Scientist: The target is an MPN domain-containing protein from Bacillaceae, possibly a single domain of it. Its site is a hydrophobic patch bordered by loops and helices that carry charged side chains.

Target sequence: MEENKFIIHGIQYDMMIDHCSLYLPYEACGILAGRNNEVDSIWKLENELKSDRRFFISKNKIEDTVREISKQGKDILAIYHSHPTTTPVPSYLDIVNHPDPSVKLVIVSYKLNVLKVKCYDISNGLYKERPFSITPTH

Starting minibinder, 89 residues: MKWKGKKNITDEDGKEILLRMQDLEAELPNSDKKKEIIEEIDELLKIYIKFLQSRMKGATEVERTFFFIFFLLYVNKYKRYLKKAKKEQ

Predicted complex (target, then binder):
Amino acid sequence: MEENKFIIHGIQYDMMIDHCSLYLPYEACGILAGRNNEVDSIWKLENELKSDRRFFISKNKIEDTVREISKQGKDILAIYHSHPTTTPVPSYLDIVNHPDPSVKLVIVSYKLNVLKVKCYDISNGLYKERPFSITPTH
Amino acid sequence: MKWKGKKNITDEDGKEILLRMQDLEAELPNSDKKKEIIEEIDELLKIYIKFLQSRMKGATEVERTFFFIFFLLYVNKYKRYLKKAKKEQ
Repeated sequence: MEENKFIIHGIQYDMMIDHCSLYLPYEACGILAGRNNEVDSIWKLENELKSDRRFFISKNKIEDTVREISKQGKDILAIYHSHPTTTPVPSYLDIVNHPDPSVKLVIVSYKLNVLKVKCYDISNGLYKERPFSITPTH
Repeated sequence: MKWKGKKNITDEDGKEILLRMQDLEAELPNSDKKKEIIEEIDELLKIYIKFLQSRMKGATEVERTFFFIFFLLYVNKYKRYLKKAKKEQ
């Protein structure tokens, strides 16, 4: 195995979990960014509507977020989203529509109220679980 | 349905389709017309998937990341929602 280690700083990891937990029972999504396969920033995608029943994130918001990540000299390393009730496994559509093999998929599952976090490399219509480590907070 | 057969689904249409699915999802538990609501969500989801796929065609890798996020947030949710809702009917 000749894979670069994927590292998520503990602060960003905790913020991702807090974001996903706060949004239950709704799915949450965001972007993990950094350099050299090491995540040191998190970009939460939050509801733009004043409603506890409706949820929407505009294309403009996502574009602005990606642009800001680039301005800070960082790469998009992973996209995360939660599965409030299902396993931490990508759907078939997630796999076949995955945009870039350099961007990992992180799934935060709450199936049966058990928190499980899995990371995947997705390439050529296939997925493979990718180990990652969480650094201590400083 | 407003978007059935429409050739060019705009970004505003995509937003409206998504919001309509969410309204129907909220209505479903208390409705006397559950089968009809499930069928409408199913039809809207098919249109929404085609909309997202058409936006990915010819897109850059950055743009594909945007539309992949939309698949994760919305399509995955409603696919699983429909499977559960149809089973419970």

How do they meet?

Colleague: The structures and binding changes here all come from computer prediction, not laboratory measurement. Binder helix 3 lies across the target's Cys29, Leu45, Ile62 and Ile79, while helix 1 meets the target loop from Arg53 to Phe56. Every swap is in the binder, and each round is built on and compared with the running best.

Scientist: Round 1 pairs p.Lys15Ser with p.Phe68Ser. What happens?

Colleague: Lys15 rests on target Phe56, and Phe68 sits among target Ile79, Asp94, Asn97, His98, Pro99 and Leu105. Predicted binding is essentially unchanged, so the start stays. Ser15 still meets Phe56, while Ser68 keeps only Pro99. Despite its many neighbours, the binder's ring appears dispensable.

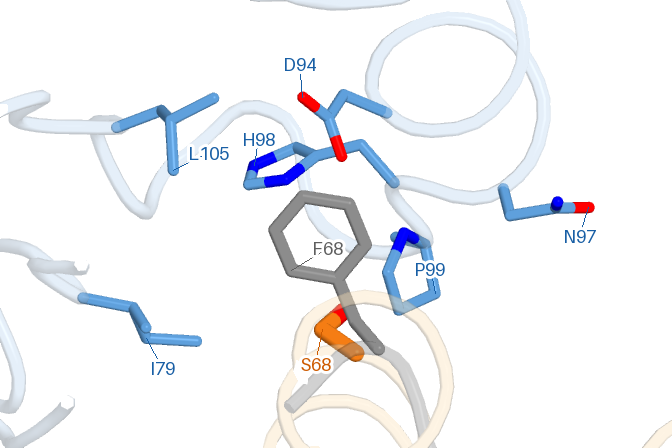
The p.Phe68Ser swap, old side chain gray and new orange, with target Ile79, Asp94, Asn97, His98, Pro99 and Leu105 in blue. Dashes in these pictures mark polar contacts in a single prediction; some don't hold up in repeat predictions, and the text doesn't count them.

Scientist: What about p.Asp23Glu with p.Asn76Asp?

Colleague: Asp23 forms salt bridges with target Arg53 and Arg54, and Asn76 grazes target His81, Ser91 and Asp94. The variant is predicted to bind far worse and cannot be placed reliably. A new carboxylate near Asp94 may be repelled, though the longer glutamate could also be responsible.

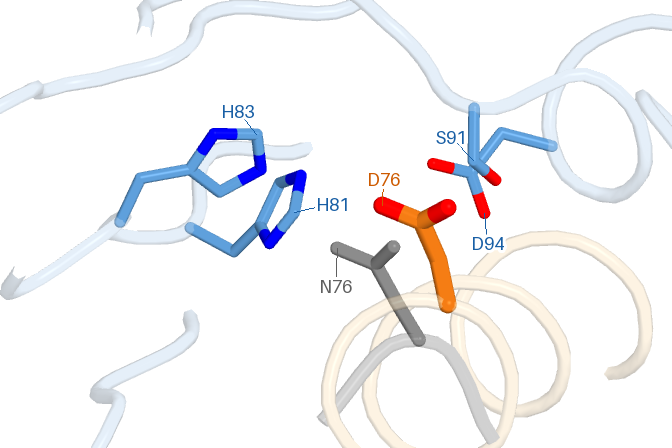
The p.Asn76Asp swap, overlaid on the earlier pose, near target His81, His83, Ser91 and Asp94.

Scientist: Round 3 brings p.Phe68Tyr and p.Phe71Arg. Where do they sit?

Colleague: Both original rings touch target Asn97, with Phe68 also reaching Ile79, Pro99 and their neighbours. Predicted binding is reduced, and the binder's placement is uncertain. Either the added hydroxyl or the new charge might fit poorly here.

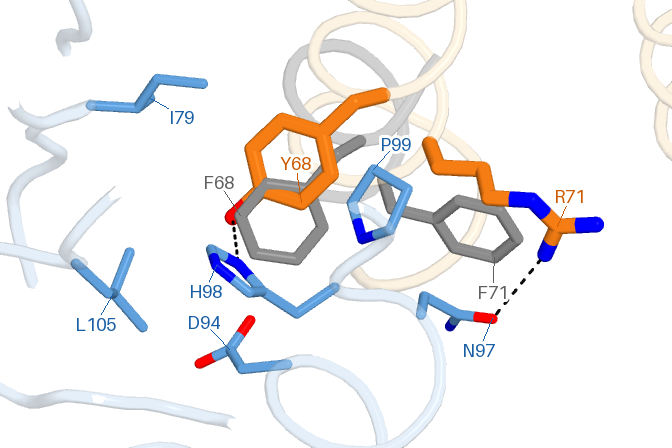
The p.Phe68Tyr and p.Phe71Arg swaps beside target Ile79, Asp94, Asn97, His98, Pro99 and Leu105.

Scientist: And p.Asp23Tyr with p.Gln53His?

Colleague: Asp23 pairs with the target's loop arginines, whereas Gln53, in binder helix 2, has no consistent partner on the target. The predicted effect is strongly negative, with no dependable model of the complex. Tyrosine cannot form those salt bridges, a plausible cause, but the histidine's share is unknown.

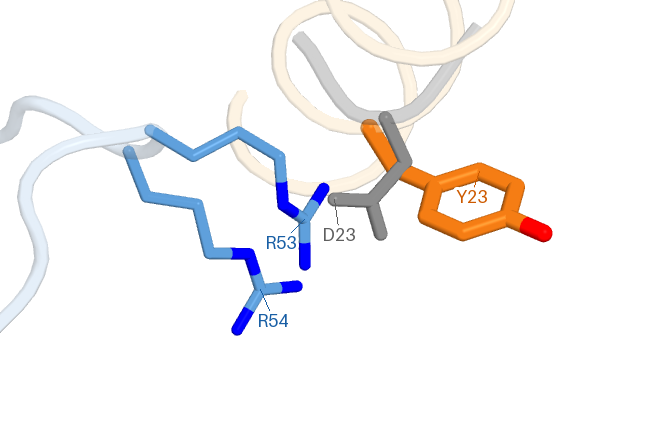
The p.Asp23Tyr swap, overlaid on the earlier pose, with target Arg53 and Arg54.

Scientist: Round 5 combines p.Phe66Val and p.Phe70Tyr. How does it fare?

Colleague: Phe66 lies against target Ile62 and Glu63, and Phe70 against target Lys59 and Ile62. Predicted binding is greatly improved, making this the running best. Binder Val66 touches Lys59 and Ile62, while Tyr70 keeps Ile62 and hydrogen bonds to the target backbone at Ile57 and Lys59. The binder's Glu63 gains a salt bridge to Lys59, although it also nears the target's Glu63. The hydroxyl may anchor the helix while the smaller valine lets it settle, but neither swap is tested alone.

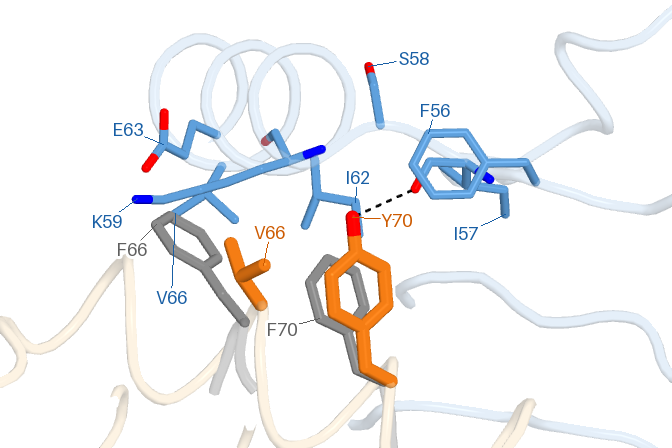
The p.Phe70Tyr and p.Phe66Val swaps with target Phe56 through Lys59, Ile62, Glu63 and Val66.

Scientist: On that background, what does p.Asn76Gln do?

Colleague: Asn76 now hydrogen bonds to target Ser91 and Asp94. The predicted effect is about neutral, and asparagine stays. Glutamine reaches the same partners, suggesting there is room for a longer amide.

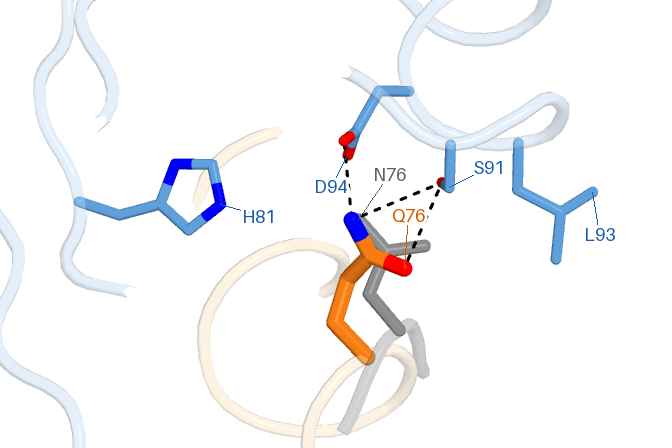
The p.Asn76Gln swap near target His81, Ser91, Leu93 and Asp94.

Scientist: Round 7 is p.Leu19Asp. What does that leucine touch?

Colleague: It leans on target Arg54, and the swap is expected to reduce affinity sharply. Asp19 hardly reaches the arginine, the binder shifts, and its Glu63 loses the salt bridge to target Lys59. Arginine offers a hydrocarbon stem as well as a charge, and nonpolar packing seems to be what counts here.

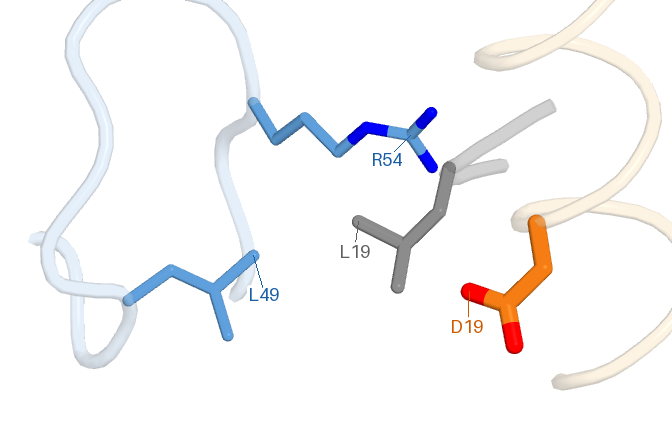
The p.Leu19Asp swap beside target Leu49 and Arg54.

Scientist: What follows from p.Asp23Glu with p.Leu73Ile?

Colleague: Asp23 pairs with target Arg54, and Leu73 nestles against target Cys29 and Phe55. This is expected to be a much weaker binder, with no trustworthy placement. Isoleucine branches nearer the backbone and may fit badly. However, p.Asp23Glu also appears in round 2, so it could contribute to both losses.

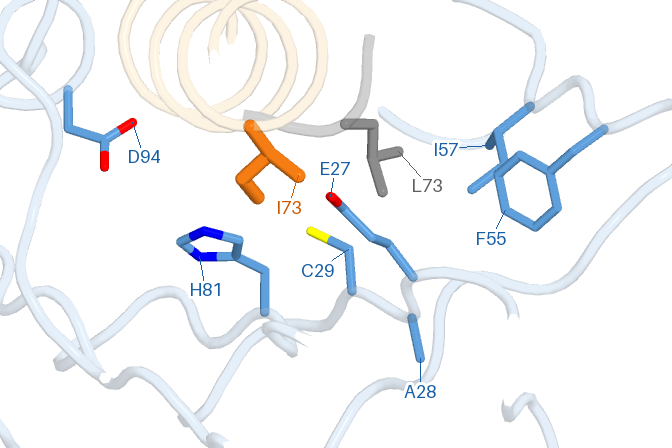
The p.Leu73Ile swap, overlaid on the earlier pose, with target residues including Cys29, Phe55 and Ile57.

Scientist: And round 9, p.Leu19Glu with p.Ile69Leu?

Colleague: Leu19 contacts target Arg54, while Ile69 sits among target Cys29, Ile31, Leu45, Ile62 and Ile79. Predicted binding is greatly reduced, and the new contacts are uncertain. The result echoes the earlier acid at position 19, though reshaping the side chain at 69 may matter too.

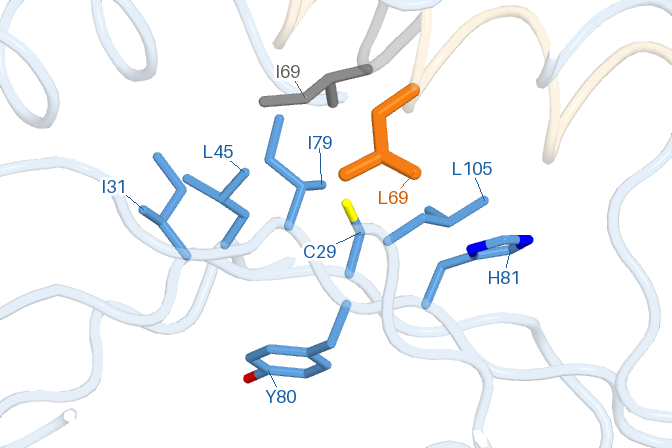
The p.Ile69Leu swap, overlaid on the earlier pose, with target residues including Cys29, Ile31, Leu45 and Ile79.

Scientist: Round 10 is p.Leu18Val. What happens there?

Colleague: Leu18 rests on target Phe56. The variant is predicted to bind better and becomes the running best. Val18 only brushes target Phe55 and Phe56, but binder Tyr74 gains a hydrogen bond to the Phe55 backbone and contact with Phe56. Trimming one side chain may let a neighbour sit better.

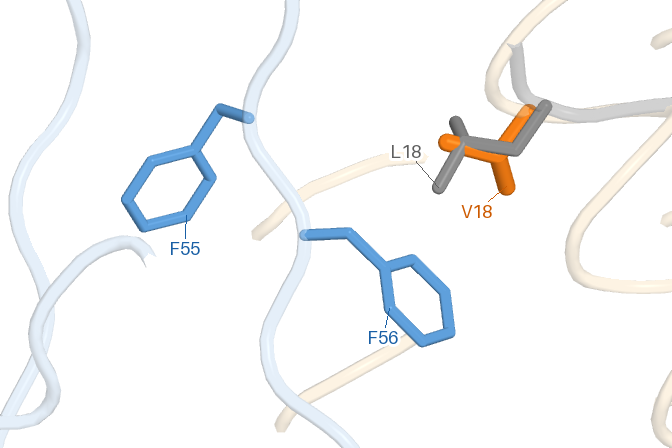
The p.Leu18Val swap beside target Phe55 and Phe56.

Scientist: How about p.Arg64Val with p.Asn76Leu?

Colleague: Arg64 skims target Pro99, and Asn76 hydrogen bonds to target Ser91 and Asp94. The predicted effect is negative. Val64 meets Pro99 and Leu76 meets Asp94, but those hydrogen bonds vanish, and binder Phe68 loses target Asp94 and Leu105. Covering a carboxylate with a nonpolar group may be costly, although the swaps cannot be separated.

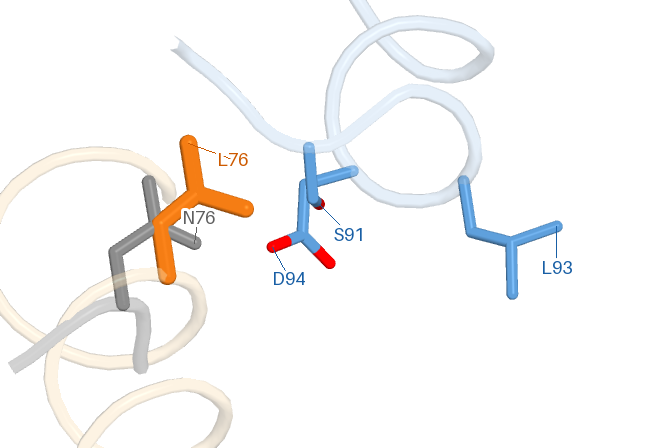
The p.Asn76Leu swap near target Ser91, Leu93 and Asp94.

Scientist: Round 12 is p.Tyr74Ser. How does it compare?

Colleague: Tyr74 bonds to the target's Phe55 backbone and lies against Phe56. The serine variant is predicted to bind far worse, and no reliable arrangement emerges. Serine keeps a hydroxyl, but probably lacks both the reach and the packing surface that the ring supplies.

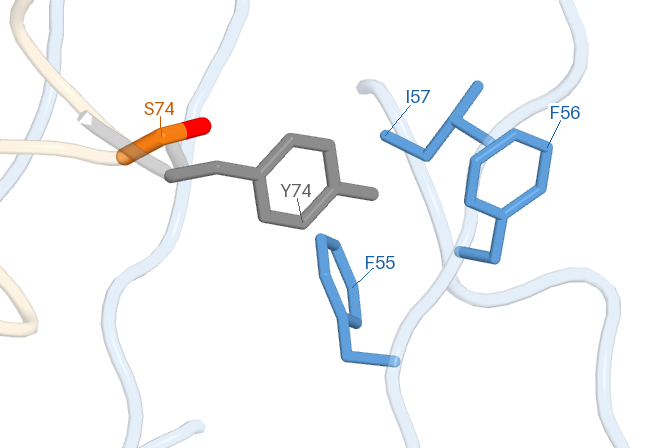
The p.Tyr74Ser swap, overlaid on the earlier pose, with target Phe55, Phe56 and Ile57.

Scientist: What does p.Ile69Trp do?

Colleague: Ile69 fits against target Cys29, Leu45, Ile62 and Ile79. Tryptophan is expected to reduce affinity greatly. It keeps those partners and adds target Gly30 and Ile31, while binder Phe68 loses target Asp94 and Leu105. The bulky ring may crowd the patch, so touching more residues need not mean fitting better.

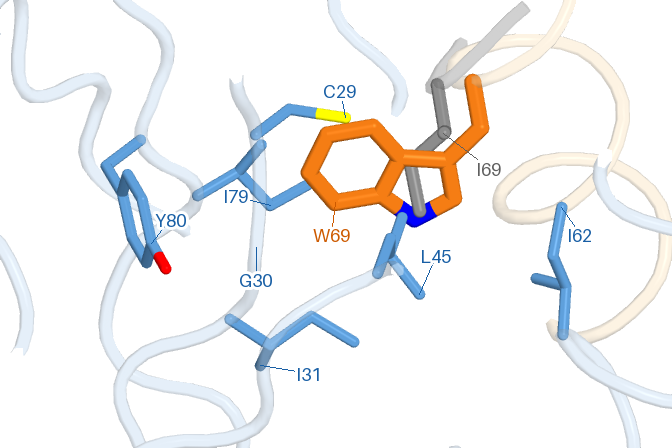
The p.Ile69Trp swap among target Cys29, Gly30, Ile31, Leu45, Ile62, Ile79 and Tyr80.

Scientist: Round 14 joins p.Tyr70Leu and p.Asn76Tyr. What is the result?

Colleague: Tyr70 bonds to the target backbone at Ile57 and Lys59 and touches Ile62, while Asn76 bonds to target Ser91 and Asp94. Predicted binding is reduced. Leu70 retains only Ile62, and Tyr76 instead meets target Glu27, His81 and His83 and hydrogen bonds to Thr86. Binder Glu63 also loses its salt bridge. The new contacts apparently fail to replace the old polar ones.

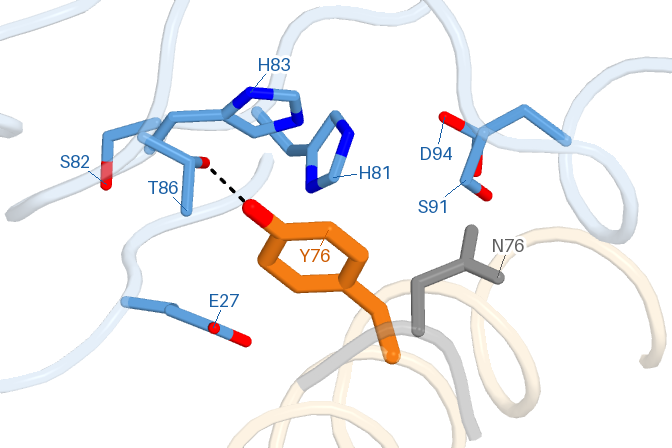
The p.Asn76Tyr swap with target residues including Glu27, His81, His83, Thr86 and Asp94.

Scientist: And p.Ile49Phe with p.Val66Ile?

Colleague: Ile49, in helix 2, makes no lasting target contact, and binder Val66 touches target Lys59 and Ile62. This is expected to be a far weaker binder, and its position is unresolved. Added bulk might disturb the binder's own fold at 49 or crowd the interface at 66.

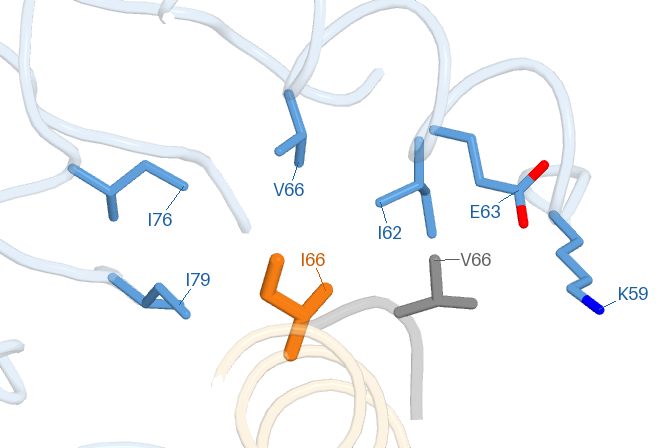
The p.Val66Ile swap, overlaid on the earlier pose, with target residues including Lys59, Ile62 and Glu63.

Scientist: Round 16 has p.Ile49Leu and p.Val75Ile. What happens?

Colleague: Ile49 again lacks a steady target partner, while Val75 touches target Leu93. The predicted effect is strongly negative, leaving no dependable placement. The contacts do not explain so large a loss from such conservative swaps.

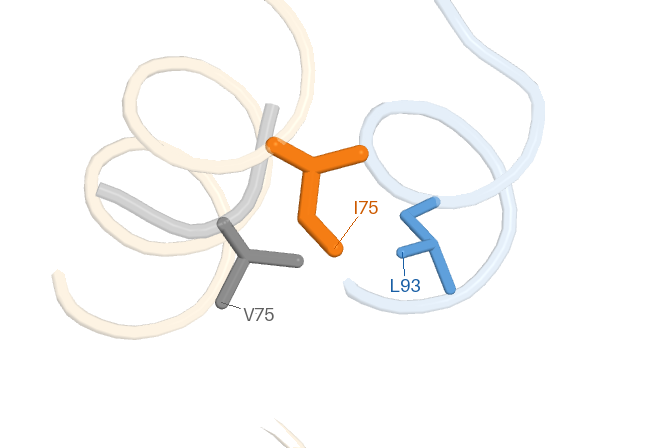
The p.Val75Ile swap, overlaid on the earlier pose, beside target Leu93.

Scientist: What about p.Glu61Leu with p.Phe67Tyr?

Colleague: Glu61 sits near the like-charged target Asp100, and Phe67 grazes target Lys59. The pair is expected to enhance affinity and is carried forward. Leu61 lies against target Pro99 and Asp100, and Tyr67 hydrogen bonds to Lys59. Binder Arg64 gains a salt bridge with Asp100, though binder Arg55 approaches the positive Lys59. Relieved repulsion at 61 and the new bonds may all contribute.

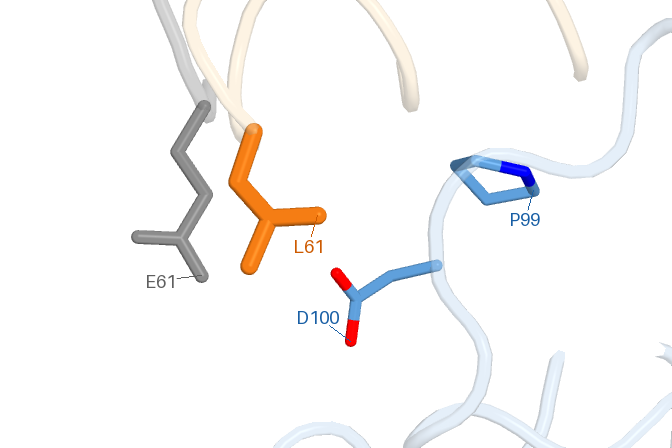
The p.Glu61Leu swap beside target Pro99 and Asp100.

Scientist: Round 18 is p.Phe68Lys. How does it fare?

Colleague: Phe68 contacts target Ile79, Asp94, Asn97, His98, Pro99 and Leu105. Predicted binding is about unchanged, so phenylalanine stays. Lysine lies along Ile79, His98 and Pro99, and hydrogen bonds to His98 and the Asp94 backbone. As with serine, this suggests a tolerant position.

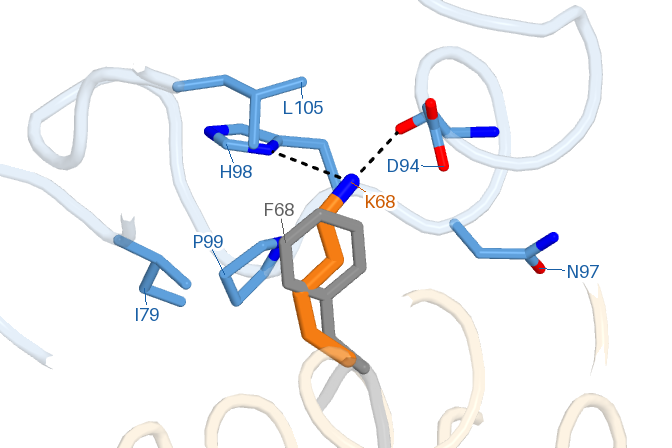
The p.Phe68Lys swap among target Ile79, Asp94, Asn97, His98, Pro99 and Leu105.

Scientist: Which design is best overall?

Colleague: The one from round 17, carrying p.Leu18Val, p.Glu61Leu, p.Phe66Val, p.Phe67Tyr and p.Phe70Tyr. It is predicted to bind far better than the start, with a confidently modelled interface.

Its sequence: MKWKGKKNITDEDGKEIVLRMQDLEAELPNSDKKKEIIEEIDELLKIYIKFLQSRMKGATLVERTVYFIYFLLYVNKYKRYLKKAKKEQ

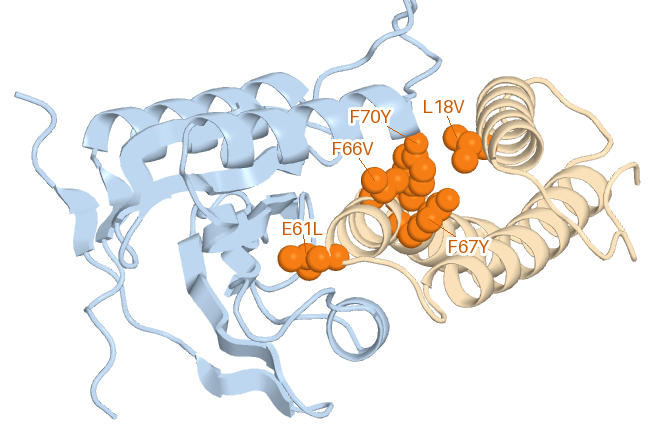
The final complex, target pale blue and binder pale orange, with side chains that differ from the start as orange spheres.

Scientist: So what does this target want from a binder?

Colleague: The predictions favor moderately sized hydrophobic side chains along helix 3, with binder Val66, Ile69 and Leu73 covering the patch around target Cys29 and Ile62. Beside them, they favor tyrosines at 70 and 74, which combine ring packing with hydrogen bonds to the target backbone. On helix 1, they favor a compact Val18, with nonpolar Leu19 and acidic Asp23 sharing target Arg54. Around the edge, they favor an amide at 76 facing target Asp94, and Leu61 together with Tyr67. The evidence for binder positions 23, 61, 66, 67, 70 and 73 comes only from paired swaps, while position 68 accepts quite different side chains.

The clearest things the predictions disfavor are an acid at binder position 19, tryptophan at 69 and shrinking Tyr74 to serine. More tentatively, they argue against placing acids beside the target's Asp94 and Asp100.